User: The target is a Dabb family protein from Gemmatimonas sp.

Target sequence: MPMLVHAVYFWLRPDLSDDERASFESNLKALSAIPSQGCYIGTPASTDRPVIDRTYTWALVLLFRDMAEHDAYQVHPAHQQFVAQNKSRWSRVQIYDSE

Starting antibody Fv: VH: QVQLVQSGAEVKKPGASVKVSCKAFGYTFTDHGMHWVRQAPGQGLEWVGWISDDGDITRYAQKFQGRVTMTRDTSISTAYMELSRLRSDDTAVYYCAREKKVGPGSIDSWGQGTMVTVSS VL: DIQMTQSPSSVSASVGDRVTIACQASQYIDLYLNWYQQRPGKAPQLLIYKASILQSGVPSRFSGSGSGTDFTLTINSLQPEDFATYYCQQDLVYPETFGGGTKLEIK

The two are predicted to dock like this:
């Protein structure tokens, strides 16, 4: 039974205010209401070895049952609203999809 | 019917400034951000910047940072782009371009363009 | 900044031909890729957004595909009105950079 793992890493712009950072966090966490098999949100852990990239600001890891559930997520109004509200706040996004 | 109507062509000398206006019709102006894109004669499209739907946030391409200011006046549904310290390589058609409200921030409507010519 | 590279820079084709235009991003952009058509002397017009979704009113002979860094615009049955320059653009991060364009000439 394949599971699609959708892992997204955000680098926030350094010039954001505290309110903008809090708004981003709140908006990101609201994505957990979109159907998935699991939704994990975090910041860089305390692990600190040269191979570990701790430079991102937030991580979002989603588990989907299949590609159809992933595609439904991508077009979901809440996901589209998240992107529209927050694109001005990030400088980089990195995505790793695995199964 | 969405329409973006831009101000007329401008001829400027190096070192001057230009302010291009873009009046919006046929939609709720405050629901959409606005991009500005330029095109030098015979060249491709170059993104200049963006202003958010409420005007609180602007983003500019690095090469224009410090020379461009984007504003909007919601009372007359008009967006503006001002470019200062003009150089001959700023000669281009400047487009205002409406951001889609739904989905990614693609551009779904373009103004007719404003030719800005910078010559000594 | 994310650099967008289009190929070919120009192409000549006949009415009825299938034409393919490529666009490559210098960094991963997922599906955040748009295609625009610009006819001579006119402002650009949106054809495709989110890599593959046709804008309202765009003929079904246009299609887009790809994800990540490699994207393709396809015109399946070229018509005389398709003579234009085509641009890709990423909209994942600011600045929302454009490709260099592909000029399509119909013979």
């Amino acid at each position: 039974m394949p599971m699609l793992v959708h892992a997204v890493y955000f680098w926030l712009r350094p010039d954001l205010s505290d309110d903008e950072r809090a708004s981003f966090e709140s908006n990101l966490k609201a994505l957990s209401a979109i159907p998935s098999q699991g939704c994990y949100i975090g910041t860089p852990a305390s692990t600190d070895r040269p191979v570990i990239d701790r430079t991102y600001t937030w991580a979002l890891v989603l588990l989907f049952r299949d590609m159809a559930e992933h595609d439904a997520y991508q077009v979901h109004p809440a996901h589209q609203q998240f992107v529209a509200q927050n694109k001005s706040r990030w400088s980089r996004v990195q995505i790793y999809d695995s199964e | 019917q969405v329409q973006l109507v831009q101000s007329g062509a401008e001829v400027k000398k190096p070192g001057a400034s230009v302010k291009v206006s873009c009046k919006a019709f046929g939609y709720t102006f405050t629901d959409h951000g606005m991009h500005w894109v330029r095109q030098a004669p015979g060249q491709g499209l170059e993104w200049v910047g963006w202003i958010s739907d409420d005007g609180d946030i602007t983003r500019y391409a690095q090469k224009f940072q410090g020379r461009v200011t984007m504003t909007r006046d919601t009372s007359i549904s008009t967006a503006y782009m001002e470019l200062s310290r003009l150089r001959s390589d700023d000669t281009a058609v400047y487009y205002c371009a409406r951001e889609k409200k739904v989905g990614p921030g693609s551009i779904d409507s373009w103004g007719q363009g404003t030719m800005v010519t910078v010559s000594s | 900044d994310i650099q967008m590279t289009q190929s070919p820079s120009s192409v000549s084709a006949s009415v009825g031909d299938r034409v393919t235009i490529a666009c490559q991003a210098s960094q991963y952009i997922d599906l955040y890729l748009n295609w625009y058509q610009q006819r001579p002397g006119k402002a650009p017009q949106l054809l495709i957004y989110k890599a593959s979704i046709l804008q309202s009113g765009v003929p079904s002979r246009f299609s887009g595909s790809g994800s990540g860094t490699d994207f393709t615009l396809t015109i399946n049955s070229l018509q005389p009105e398709d003579f234009a320059t085509y641009y890709c653009q990423q909209d994942l991060v600011y600045p929302e950079t454009f490709g260099g364009g592909t000029k399509l000439e119909i013979k």

Every structure and binding effect discussed here is predicted, not measured.

With each chain numbered sequentially, how does light Y28K/L92Q fare?

Expert: Light Y28K/L92Q is a predicted loss. It replaces an aromatic ring in CDR-L1 with a positive charge and makes a hydrophobic CDR-L3 position polar. Neither this candidate nor the start has a reliable placement on the target, so contacts cannot explain the result. The start remains the parent sequence, on which the next swaps are made.

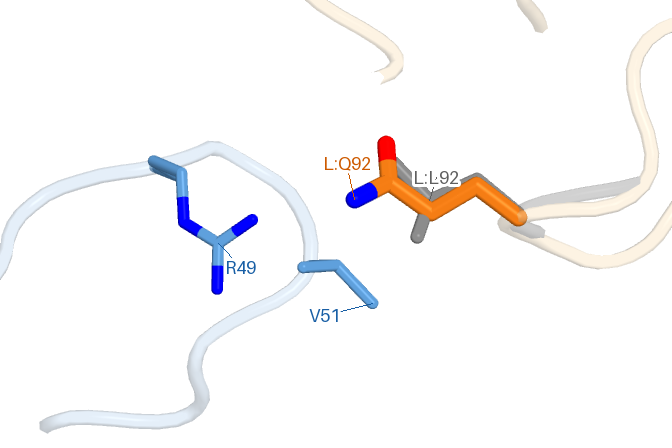
Light L92Q is shown with the old binder laid onto the new pose, the old side chain in gray, the new one in orange, and target Arg49 and Val51 in blue. Throughout, dashed lines are the polar contacts of just the one model drawn; the discussion ignores those that don't recur across predictions.

User: What about light E96Y?

Expert: This swap gives a predicted loss. A CDR-L3 acid becomes a bulky, neutral ring, but the binding geometry is uncertain with either residue.

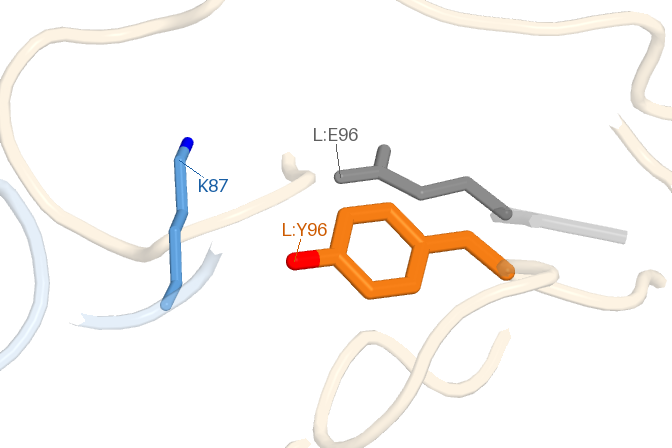
Light E96Y is shown with target Lys87.

User: How does heavy R59T with light Y94F compare?

Expert: The pair comes out as a predicted loss. Heavy CDR-H2 gives up a long, positive side chain, and light CDR-L3 sheds a hydroxyl. With no dependable pose before or after, the cause is unclear, and neither swap can be singled out.

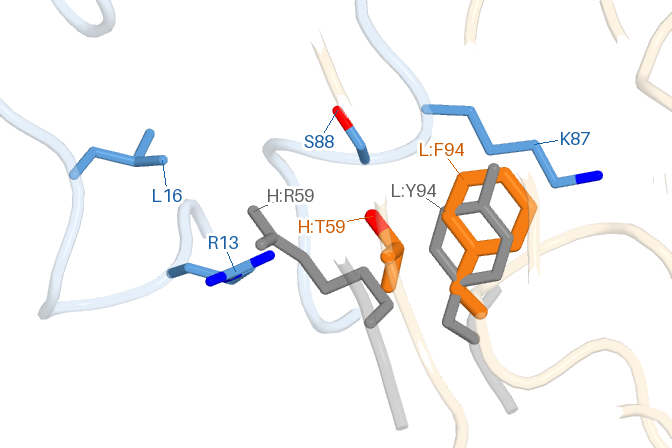
Heavy R59T and light Y94F appear with target Arg13, Leu16, Lys87 and Ser88.

User: And heavy I57N?

Expert: A loss is predicted for heavy I57N. It puts a polar amide in place of a branched hydrocarbon in CDR-H2. The complex remains too uncertain to tie this to a contact.

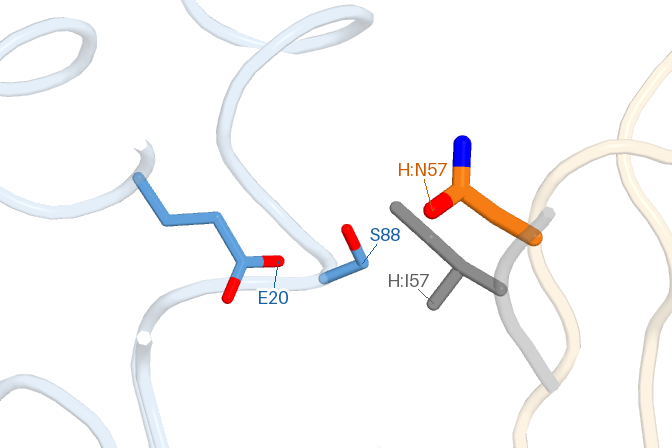
Heavy I57N is drawn with target Glu20 and Ser88.

User: What happens with heavy R59E and light L92W?

Expert: Together they bring a predicted loss. One reverses a charge in CDR-H2, while the other adds a large ring to CDR-L3. Neither version of the antibody settles convincingly on the target, so the roles of charge and bulk stay open.

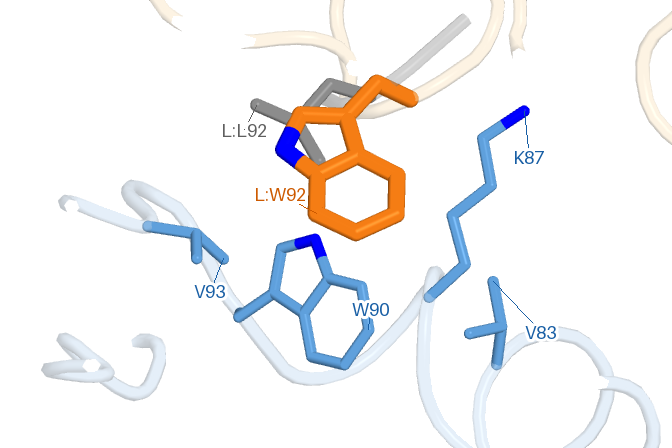
Light L92W appears with target Val83, Lys87, Trp90 and Val93.

User: What does light D30E/V93G do?

Expert: This candidate is a predicted loss. The CDR-L1 acid grows longer, and glycine removes a CDR-L3 side chain, which generally loosens a backbone. There are no trustworthy contacts to show whether either effect matters.

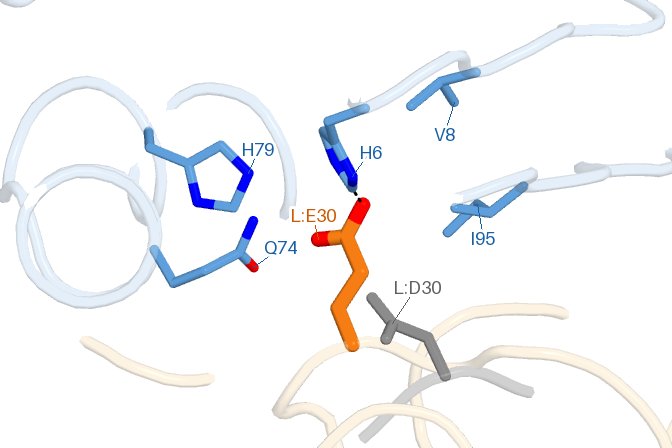
Light D30E is shown with target His6, Val8, Gln74, His79 and Ile95.

User: How about heavy E99M with light Y32W?

Expert: The result is a predicted loss. CDR-H3 trades an acid for a flexible, nonpolar side chain, and a CDR-L1 ring gets bigger. The pose is still unresolved and offers no explanation.

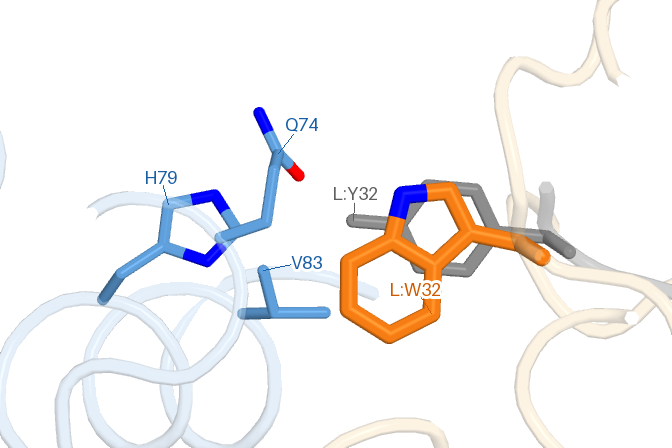
Light Y32W is drawn with target Gln74, His79 and Val83.

User: And light Y28F by itself?

Expert: Light Y28F leaves the prediction essentially unchanged. It keeps the CDR-L1 ring and drops the hydroxyl. Since neither version docks reliably, this says little about the hydroxyl's value in a formed interface. The start is still the parent sequence.

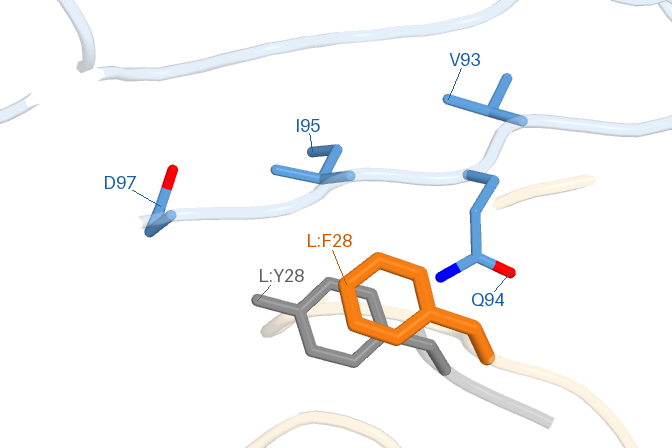
Light Y28F appears with target Val93, Gln94, Ile95 and Asp97.

User: What comes of light E96D?

Expert: Light E96D produces a large predicted gain and enters the parent sequence. The antibody now takes a well-defined pose, in which light Asp96 of CDR-L3 forms a salt bridge with target Lys87.

Glutamate carries the same charge and is just one methylene longer, so charge alone cannot be the reason. Given that tyrosine also fares poorly here, the likely reading is that this position suits a short acid, which can meet the lysine without crowding it.

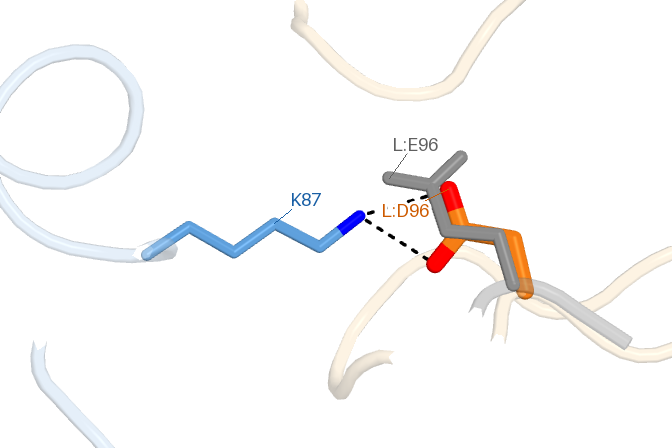
Light E96D is shown with target Lys87.

User: How does heavy I57Y fare?

Expert: It causes a large predicted loss, and the parent sequence keeps isoleucine. Heavy Ile57 only grazes target Ser88, yet with tyrosine the whole placement becomes uncertain. The ring may be too big for the space, so a faint contact need not mean there is room to grow.

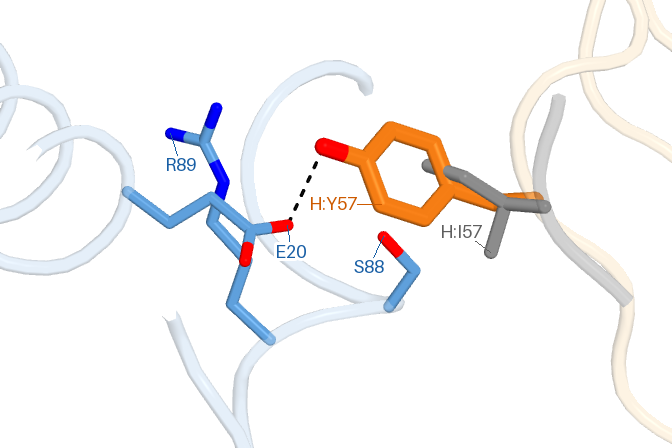
Heavy I57Y is drawn with target Glu20, Ser88 and Arg89.

User: What about heavy V102L?

Expert: A gain is predicted, and this candidate becomes the parent sequence. In CDR-H3, heavy Val102 just brushes target Gln80, whereas leucine rests against both Gln80 and Gln81. Its extra reach probably lets it cover the hydrocarbon parts of these glutamines, which offer packing surface despite their polar tips. Light Tyr32 loses its contact with target Val83, apparently at a tolerable cost.

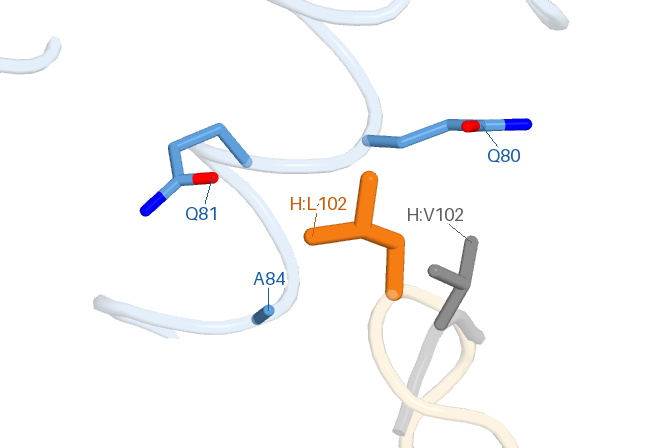
Heavy V102L appears with target Gln80, Gln81 and Ala84.

User: And heavy P104L, in the same loop?

Expert: That swap is a predicted loss and is not kept. Heavy Pro104 nestles against target Val83, Ala84 and Lys87, but leucine retains only Val83. A new contact between light Val93 and target Val93 does not make up the difference. Proline's compact ring seems to fit this helical surface better, and it may also hold the loop in shape.

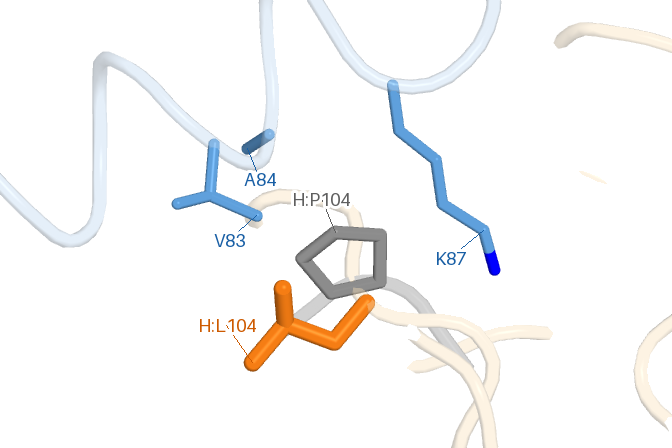
Heavy P104L is shown with target Val83, Ala84 and Lys87.

User: What does light I29L/Y94F do?

Expert: It yields a predicted gain, and both swaps join the parent sequence. Light residue 29 has no persistent target contact in either form, and light residue 94 lies against target Lys87 and Ser88 with or without its hydroxyl.

The differences appear beside residue 29 in CDR-L1. Light Tyr28 now leans on target Asp97, while light Asp30 gives up packing against target Ile95 and hydrogen bonds to target His70 and Gln74. Leucine may reposition the loop from within, but the swaps arrive together, so neither can take the credit alone.

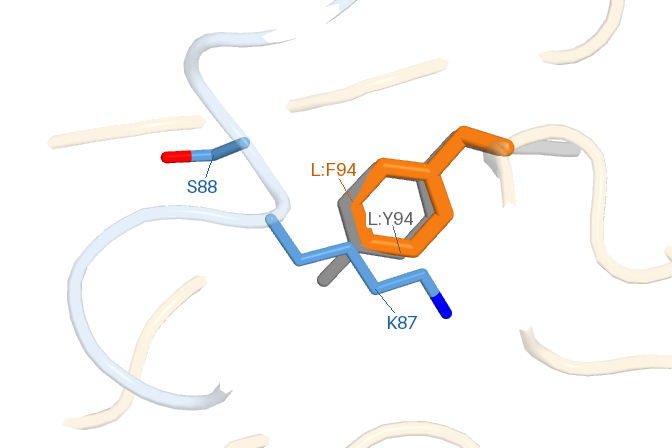
Light Y94F is drawn with target Lys87 and Ser88.

User: How does heavy W50F compare?

Expert: Heavy W50F registers a predicted loss, so tryptophan stays. Heavy Trp50 in CDR-H2 sits against target Ser88, while phenylalanine makes no lasting target contact. The smaller ring probably cannot span the gap.

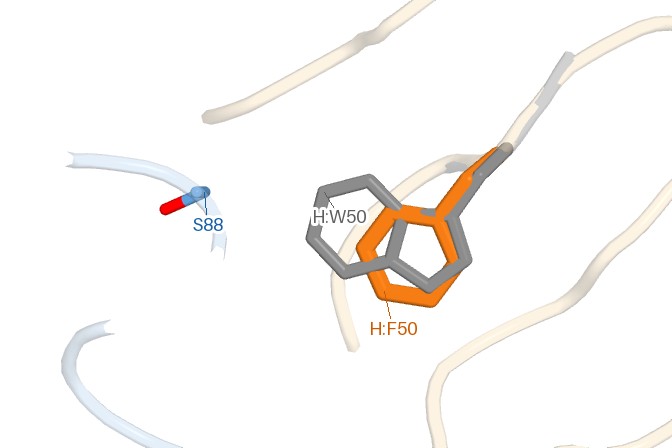
Heavy W50F appears with target Ser88.

User: What happens with light D91Y?

Expert: The prediction is a loss, and the parent sequence stands. This CDR-L3 position keeps its hydrogen bond to target Lys87, which runs through the backbone, and light Val93 picks up a contact with target Ser91. However, light Asp30 loses its hydrogen bond to target His70, and light Leu31 comes away from target His70 and Gln74. The bulky ring may displace neighboring CDR-L1 even though its own contact survives.

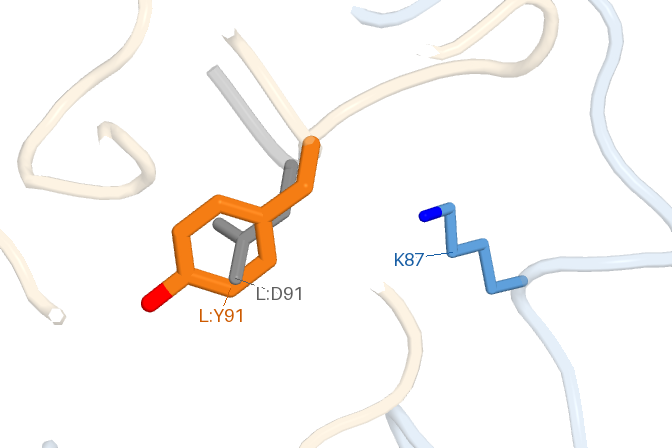
Light D91Y is shown with target Lys87.

User: And heavy K101P?

Expert: It is predicted to be neutral and is not carried forward. Neither lysine nor proline at this CDR-H3 position consistently touches the target, which may be why removing the charge and restricting the backbone matter so little.

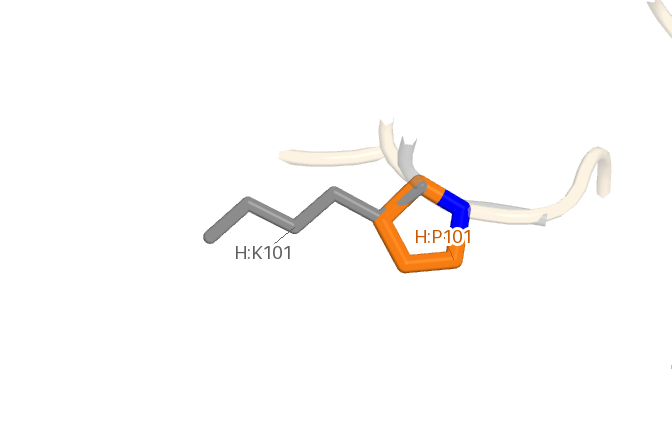
Heavy K101P is shown with no target residue close enough to be drawn.

User: What about light S52R/F94Y?

Expert: This candidate gives a predicted gain and becomes the parent sequence. Light Ser52 in CDR-L2 has no stable partner on the target, but the longer, positive arginine forms a salt bridge with target Asp71. Light residue 94 returns to tyrosine and stays against target Lys87 and Ser88. Elsewhere, light Tyr32 loses a hydrogen bond to target Gln74, and light Val93 parts from target Trp90. The salt bridge is a plausible source of the gain, though no candidate isolates it.

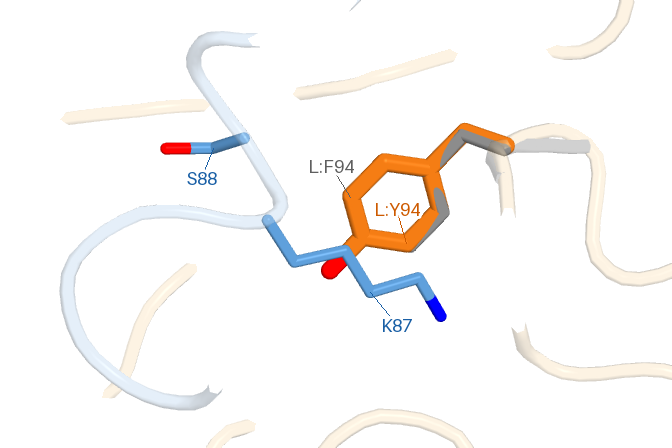
Light F94Y is drawn with target Lys87 and Ser88.

User: Which candidate is best overall?

Expert: The one just described, which shows a large predicted gain over the start and a confidently modelled interface. It carries heavy V102L and light I29L/S52R/E96D.

Its sequence: VH: QVQLVQSGAEVKKPGASVKVSCKAFGYTFTDHGMHWVRQAPGQGLEWVGWISDDGDITRYAQKFQGRVTMTRDTSISTAYMELSRLRSDDTAVYYCAREKKLGPGSIDSWGQGTMVTVSS VL: DIQMTQSPSSVSASVGDRVTIACQASQYLDLYLNWYQQRPGKAPQLLIYKARILQSGVPSRFSGSGSGTDFTLTINSLQPEDFATYYCQQDLVYPDTFGGGTKLEIK

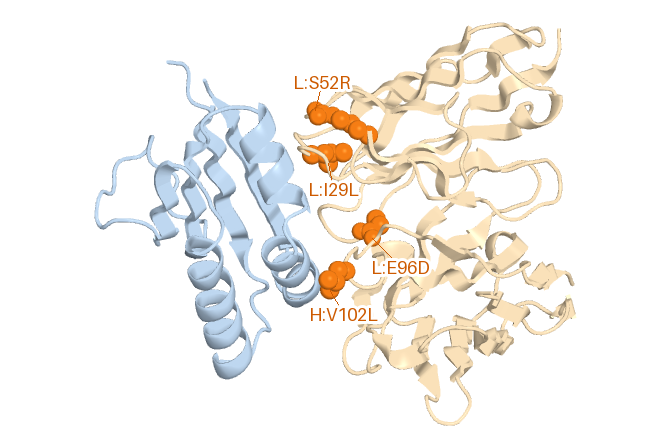
The whole final complex is shown with the target in pale blue, the binder in pale orange, and the side chains that differ from the start as orange spheres.

User: What does this target want from a binder?

Expert: The predictions favor a close fit around target Lys87 and Ser88. The clearest preference is for a short acid, aspartate, at light 96 to pair with the lysine. Around it, light Asp91 supplies a backbone hydrogen bond, and light 94 supplies an aromatic ring, with tyrosine and phenylalanine making the same contacts. Heavy Trp50 and Ile57 meet target Ser88, as does heavy Arg59, which hydrogen bonds to its backbone. Along the same helix, the favored side chains are a compact proline at heavy 104 and a leucine at heavy 102, long enough to reach target Gln81.

They also favor a light chain that extends the interface, with Asp30 hydrogen bonding to target His70 and Gln74, Leu31 against target His70, Tyr28 against target Asp97, and Arg52 paired with target Asp71. The support for light Leu29 and Arg52 comes only from paired swaps.

For predicted binding, avoid glutamate or tyrosine at light 96, tyrosine at heavy 57 or light 91, a smaller ring at heavy 50, and leucine at heavy 104. Side-chain size appears to need tuning at each position, even where the charge or hydrophobic character already suits the target.